How does a protein grip a surface where greasy side chains lie among long, flexible, positively charged ones? Burying the first kind is favorable, but taking water from the second is costly. That is the problem posed by this site on a RelE/StbE family mRNA interferase toxin from Candidatus Shapirobacteria. Our binder is a nanobody of 114 residues. Every structure and binding outcome here is computed rather than measured.

The target: MKVIFDTKFRKIIKKRFPKSSMVRYQFTNRLKMFIDDPKNDVLKCHKLTGKMAGLNAMSVNGDVRAIYYMKCEDVACFIDIGTHNQVYGK

The starting nanobody: QVQLQESGGGLVQAGGSLRLSCAASGSIDDILFMGWYRQAPGKQREFVAISTEVSTQDAGSVKGRFTISRDNAKNTVYLQMNSLEPEDTAVYYCNVLTLDGQYWGQGTQVTVSA

A model of the two together, with the target as the first chain:
């Protein structure tokens, strides 16, 4: 699996989860698992519904999720990362 | 953009050791991880080891024999390869993931003779 990061994602992750934060580290480890096998049970990758249809969620930790869409069969584009409330709640 | 410089490969007898190096330069502030993959003739490229700023992970097949380390000041990752076996013969590729993409080194040949 190849991964790319949307411009907004790059801004969001730097603001919400600075370099050396625990969440930045957890995301990097989960992203490595995702690149190797997105079906890894730890990631709990799943399609989203409703107004988020066409997007997917990857678990970073118990509360934090990373949101992505499939640009093509083997390329995922990450667009958002945050706590459950930050990514689902508006 | 990130540019990668690999070194440290070569020919070694079984049971020997090698140390691979990969230095990253350019837009390095966005590096998420640095690591190593390898590809033997006729096989798929496989994961060897990865380092973040604070942690490491390695493949089960090399556990206990290979050690990955990182010099954050130099943005350089190292692979110390001990107790080498003929099955470790492969081209070893540096891999760097940044927020703007994945980067691969040109590869360095490691050959382990019986």
């Amino acid at each position: 699996m190849k991964v790319i990061f949307d411009t907004k994602f790059r801004k969001i992750i730097k603001k919400r989860f600075p370099k050396s934060s625990m969440v930045r580290y957890q995301f990097t480890n989960r992203l490595k698992m995702f690149i190797d096998d997105p079906k890894n049970d730890v990631l709990k990758c799943h399609k989203l519904t409703g107004k988020m249809a066409g997007l997917n969620a990857m678990s970073v930790n118990g509360d934090v999720r990373a949101i992505y869409y499939m640009k093509c069969e083997d390329v995922a584009c990450f667009i958002d990362i945050g706590t459950h409330n930050q990514v689902y709640g508006k | 953009q990130v540019q990668l410089q690999e070194s440290g490969g070569g020919l070694v007898q079984a049971g020997g050791s090698l140390r691979l190096s990969c230095a990253a330069s350019g837009s390095i502030d966005d590096i998420l991880f640095m690591g190593w993959y390898r590809q033997a003739p006729g096989k798929q490229r496989e994961f060897v080891a990865i380092s973040t700023e604070v942690s490491t992970q390695d493949a089960g097949s090399v556990k206990g024999r290979f050690t990955i380390s990182r010099d954050n000041a130099k943005n350089t990752v190292y692979l110390q390869m001990n107790s080498l076996e003929p099955e470790d013969t492969a081209v070893y590729y540096c891999n760097v993931l940044t927020l703007d993409g994945q980067y691969w080194g040109q590869g360095t040949q490691v050959t382990v003779s019986a």

Numbering runs sequentially along each chain, without an antibody scheme. All mutations are in the binder, and each mutant is built on and compared with the incumbent, the best design so far.

## F33W

In CDR1, F33 rests against target T28, K32 and I35. Is the F33W mutant a weaker or stronger partner? Much stronger, the prediction says, and it becomes the incumbent. Tryptophan meets the same residues, so its broader ring probably covers this stretch of helix more fully.

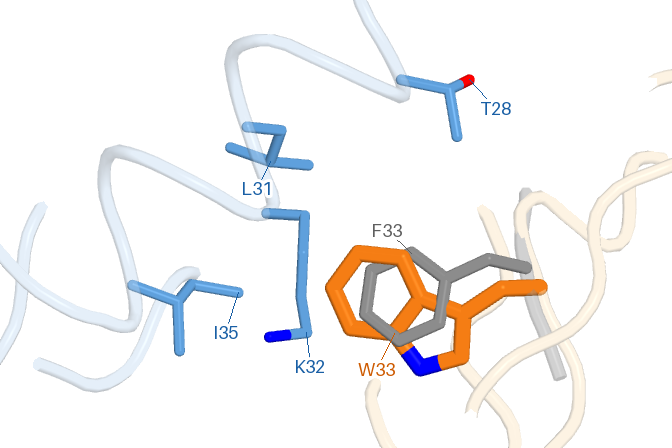
F33W beside target T28, L31, K32 and I35, with the old side chain gray, the new one orange and the target's residues blue. The close-ups each come from a single predicted structure, whose polar contacts are dashed; some don't hold up in repeat predictions, and the text doesn't count them.

## L32F+D100A

L32 touches target F5, while D100 in CDR3 forms a salt bridge with target R10. Does L32F+D100A bind more tightly than the incumbent? Yes, by prediction, and both mutations carry forward. F32 reaches target F5, F27, T28 and L31, while A100 gives up the bridge. Filling that largely hydrophobic patch plausibly outweighs the loss, though the credit cannot be divided.

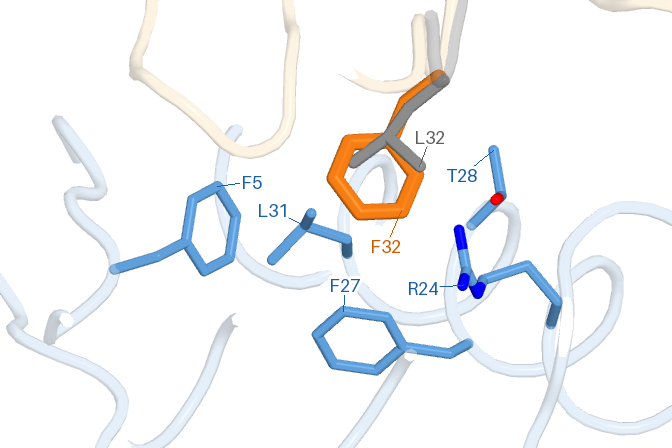
L32F among target F5, F27, T28 and L31.

## T52L+E53L

In CDR2, T52 lies against target T28, and E53 pairs with target K19 and hydrogen bonds to S20 and Y25. Does T52L+E53L weaken or strengthen the grip? It weakens the modelled grip. Both leucines only graze the target, so polar bonds seem to be traded for very little.

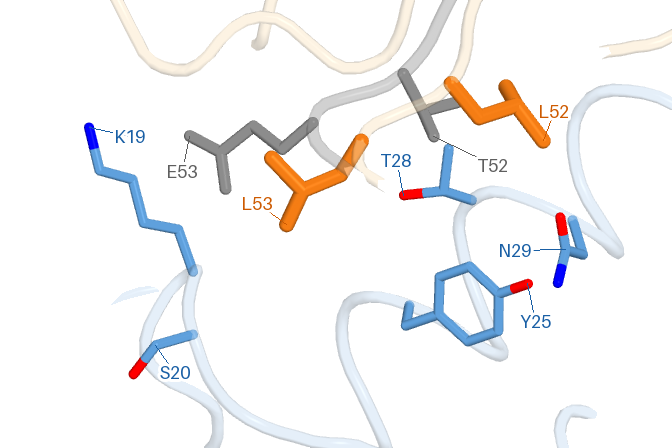
T52L+E53L near target K19, S20, Y25, T28 and N29.

## D29V+A100S

D29 forms a salt bridge with target K14, and A100 skims target R10. In which direction does D29V+A100S push predicted binding? Downward. Valine cannot pair with a charge, and serine adds little. The binder's D30 switches to target K14 and abandons R24, which may be part of the cost.

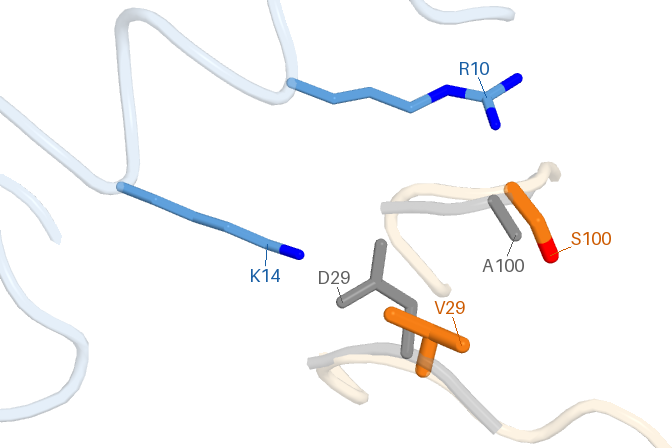
D29V+A100S with target R10 and K14.

## T98A+A100T

T98 only brushes target F5, as A100 does target R10. Is T98A+A100T a gain or a loss? Seemingly neither: computed binding is about the same, and the incumbent stays. Both new side chains remain marginal, and a new backbone hydrogen bond from L99 to target R10 brings no evident benefit.

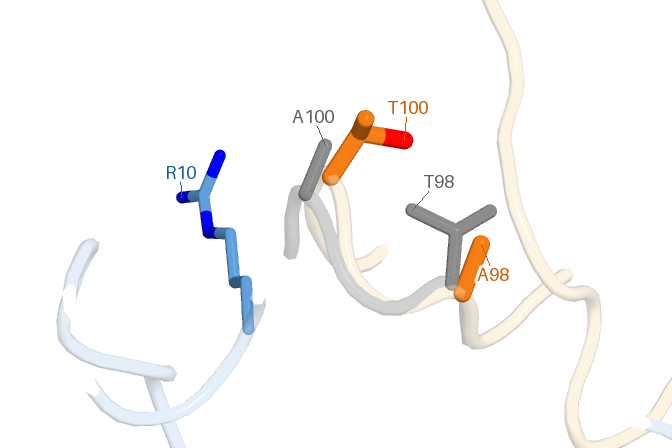
T98A+A100T with target R10.

## E53L+Q57Y

E53 engages target K19, S20 and Y25, whereas Q57 hardly reaches target K32. Does E53L+Q57Y make a weaker or stronger partner? A far weaker one, by prediction. Y57 gains a hydrogen bond to target N29, but L53 keeps only its packing against target Y25. Both mutants carrying E53L lose ground, which suggests that the glutamate matters, although neither isolates it.

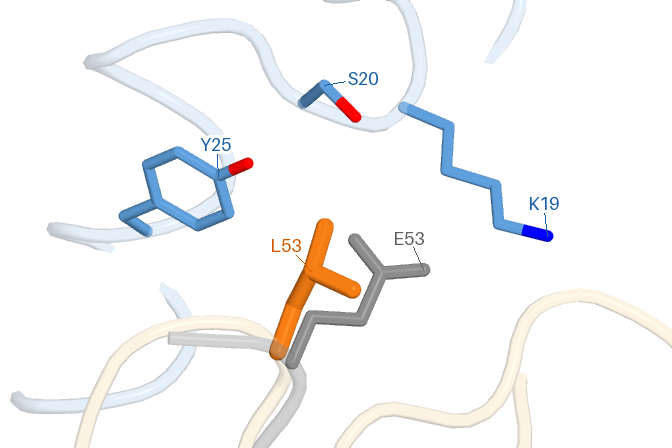
E53L beside target K19, S20 and Y25.

## D30A+L97I

D30 pairs with target R24, and L97 nestles against target V3 and L31. Does D30A+L97I bind more tightly than the incumbent? No, it is expected to bind far less tightly. The complex cannot be modelled reliably, so there are no new contacts to read. The lost charge could be responsible, as could isoleucine's branching near the backbone.

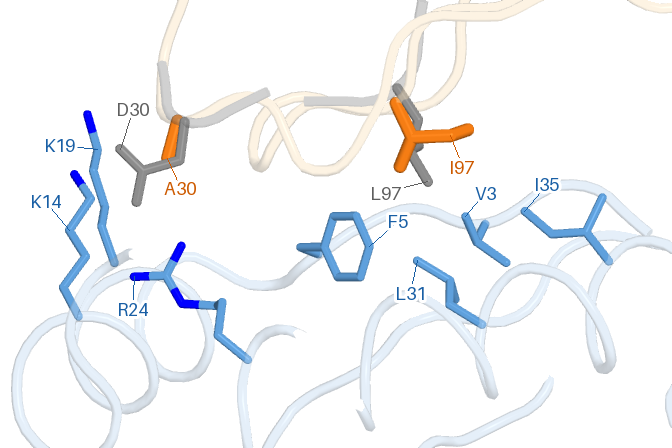
D30A+L97I with target V3, R24 and L31.

## T98S+Q102E

T98 grazes target F5, and Q102 has no lasting contact with the target. Does T98S+Q102E loosen or tighten the grip? It tightens the predicted grip, and this mutant becomes the incumbent. The contacts do not explain why: S98 is just as peripheral, and E102 finds no steady partner. Added negative charge may suit so basic a site, but that is conjecture.

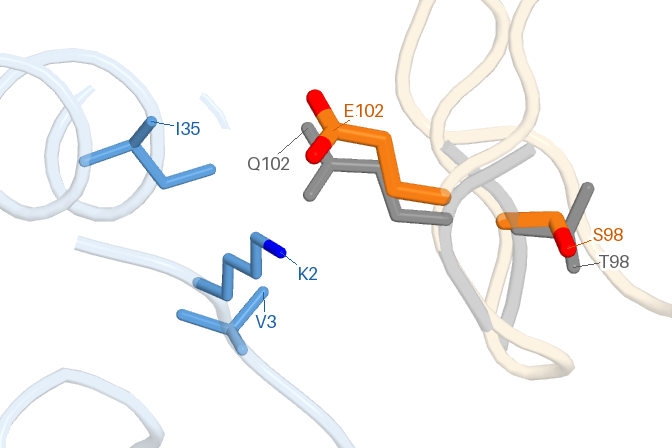
T98S+Q102E with target K2, V3 and I35.

## I50T

I50, in CDR2, leans on target K32. Which way does I50T move binding? Essentially nowhere in the computation, so isoleucine stays. Threonine scarcely touches the lysine, which suggests that this packing is worth little.

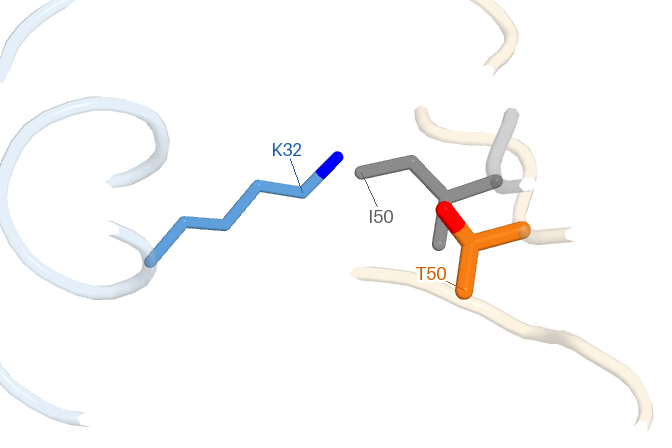
I50T beside target K32.

## F32L+Q57N

F32 spans target F5, F27, T28 and L31, while Q57 just brushes target K32. Is F32L+Q57N a gain or a loss? A large predicted loss. Leucine retains only target F5, and N57 makes no steady contact. Since Q57 was marginal, the missing ring is the likelier cause, in keeping with the earlier gain from L32F+D100A.

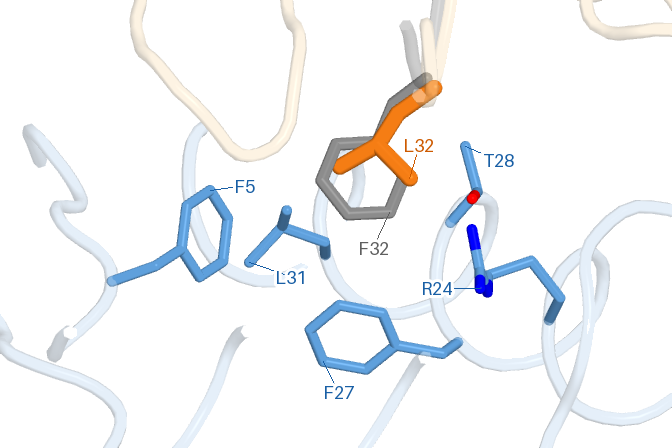
F32L among target F5, F27, T28 and L31.

## D30W

D30 holds a salt bridge to target R24. Is the D30W mutant a weaker or stronger partner? Weaker, the model indicates. Tryptophan lies against target I13, K14 and R24, while the binder's E53 picks up R24 and lets go of target S20. The extra packing apparently fails to repay the disturbed polar contacts.

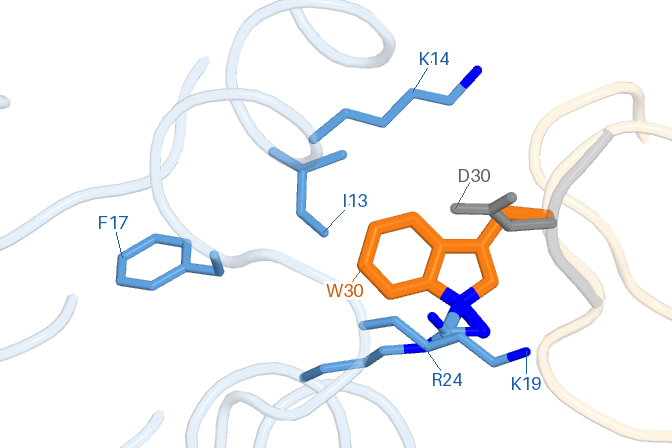
D30W near target I13, K14 and R24.

## L99V+A100G

L99 sits among target F5, F9, R10, I13 and K14, with A100 at the edge of R10. Does L99V+A100G bind more tightly than the incumbent? No, less tightly, as computed. Valine reaches only target R10 and I13, so it is probably too short, though glycine may also loosen the loop.

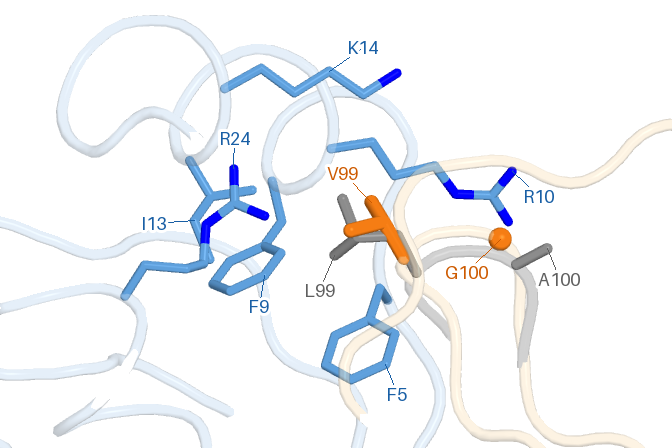
L99V+A100G with target F5, F9, R10, I13 and K14.

## S98L+A100Q

S98 and A100 make only glancing contact with target F5 and R10, respectively. Does S98L+A100Q weaken or strengthen the hold? It greatly weakens the predicted hold. The larger side chains engage no better, while D29 loses its bridge to target R10 and L99 loses target F9. Bulk here may unsettle the neighbors.

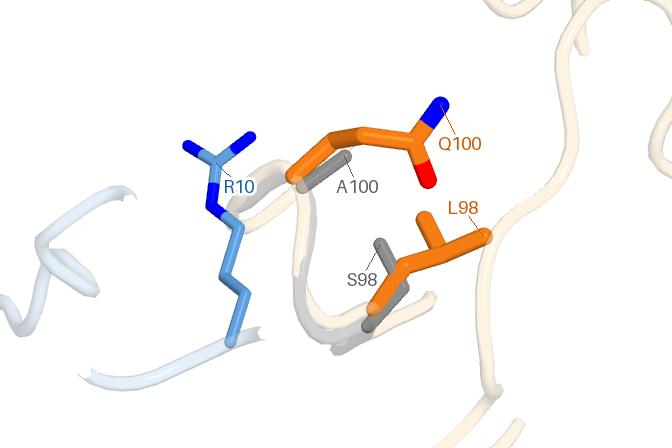
S98L+A100Q with target R10.

## L99Y

Recall that L99 contacts target F5, F9, R10, I13 and K14. In which direction does L99Y push modelled binding? Sharply downward. Tyrosine keeps only target F5 and R10. The binder's D29 loses its salt bridges, and D30 shifts from target R24 to R10. A long, rigid ring seems to fit poorly in a hollow that valine underfills.

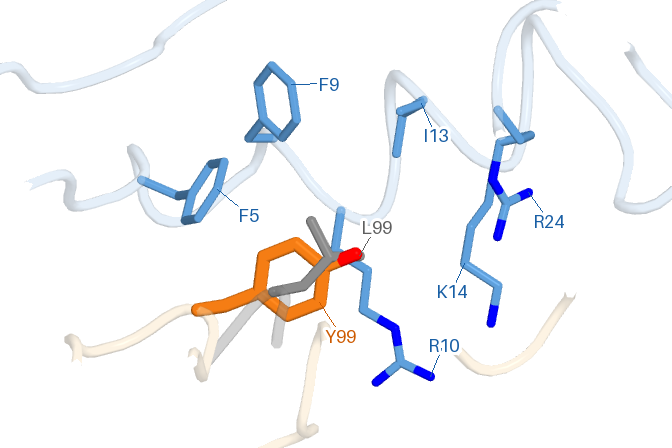
L99Y among target F5, F9, R10, I13 and K14.

## D29W+I50S

D29 now bridges target R10 and K14, and I50 rests on target K32. Is D29W+I50S a gain or a loss? A heavy predicted loss, with no trustworthy placement of the binder. Because position 50 tolerates threonine, suspicion falls on exchanging the aspartate for a bulky ring, but serine is not cleared.

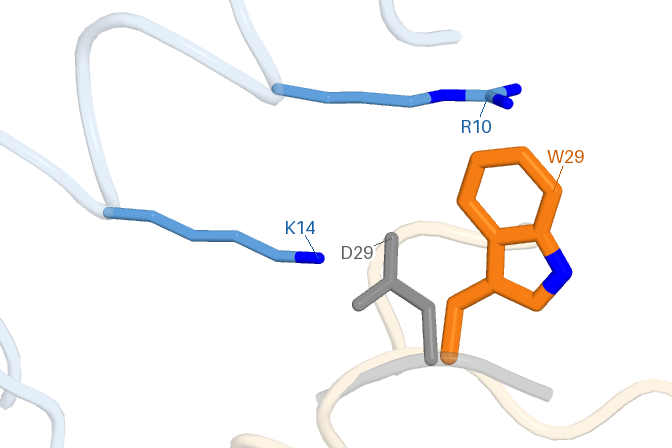
D29W with target R10 and K14.

## D29E

The carboxylate of D29 serves both target R10 and K14. Does D29E make a weaker or stronger partner? Weaker, by prediction. Glutamate keeps both bridges and adds packing against target K14, so the contacts offer no explanation. Perhaps the longer side chain costs more to hold still.

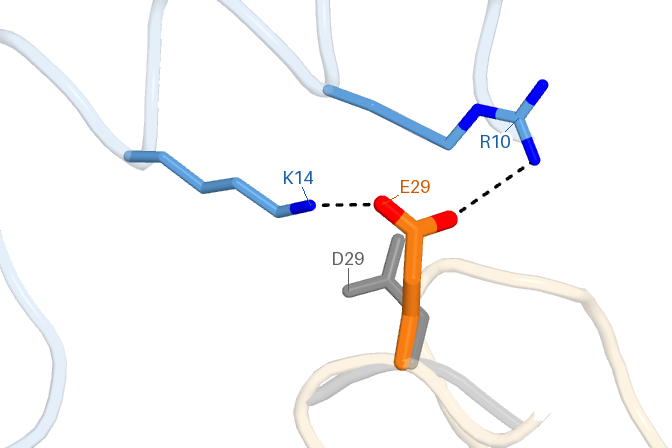
D29E with target R10 and K14.

## What does this target want?

The best design is L32F+F33W+T98S+D100A+Q102E. It is predicted to bind far better than the starting nanobody, with moderate confidence in the modelled interface.

Its sequence: QVQLQESGGGLVQAGGSLRLSCAASGSIDDIFWMGWYRQAPGKQREFVAISTEVSTQDAGSVKGRFTISRDNAKNTVYLQMNSLEPEDTAVYYCNVLSLAGEYWGQGTQVTVSA

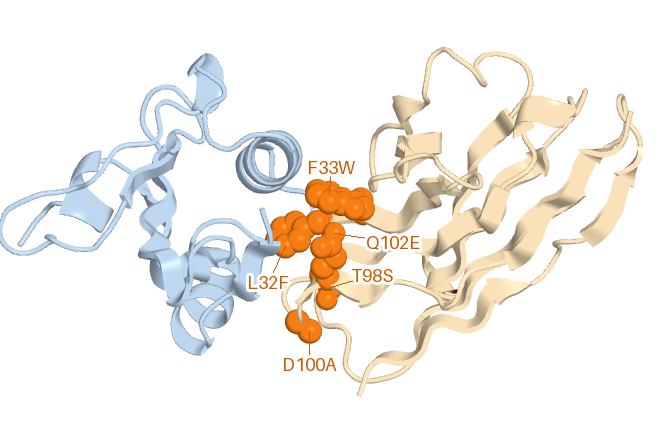
The final complex, with the target pale blue, the binder pale orange and the side chains that differ from the start as orange spheres.

The predictions favor a closely fitted hydrophobic center. In CDR1, that means phenylalanine at 32 against target F5, F27, T28 and L31, and tryptophan at 33 over target K32 and I35, the only gain traced to a single mutation. In CDR3, they favor leucine at 99 and, less certainly, at 97, against target V3 and L31. V54, never varied, covers target Y25.

Around that center they favor acids: aspartate at 29 for target R10 and K14, aspartate at 30 for target R24, and glutamate at 53 for target K19 and S20. Not every salt bridge is needed, since the best design does without that of D100. Small residues suit 98 and 100, E102 may help, and 50 accepts isoleucine or threonine.

They argue against swapping the acids at 29, 30 and 53 for hydrophobic residues, shrinking 32, reshaping 99, or adding bulk at 98 and 100 together. Even the right charge can have the wrong length, as glutamate at 29 suggests.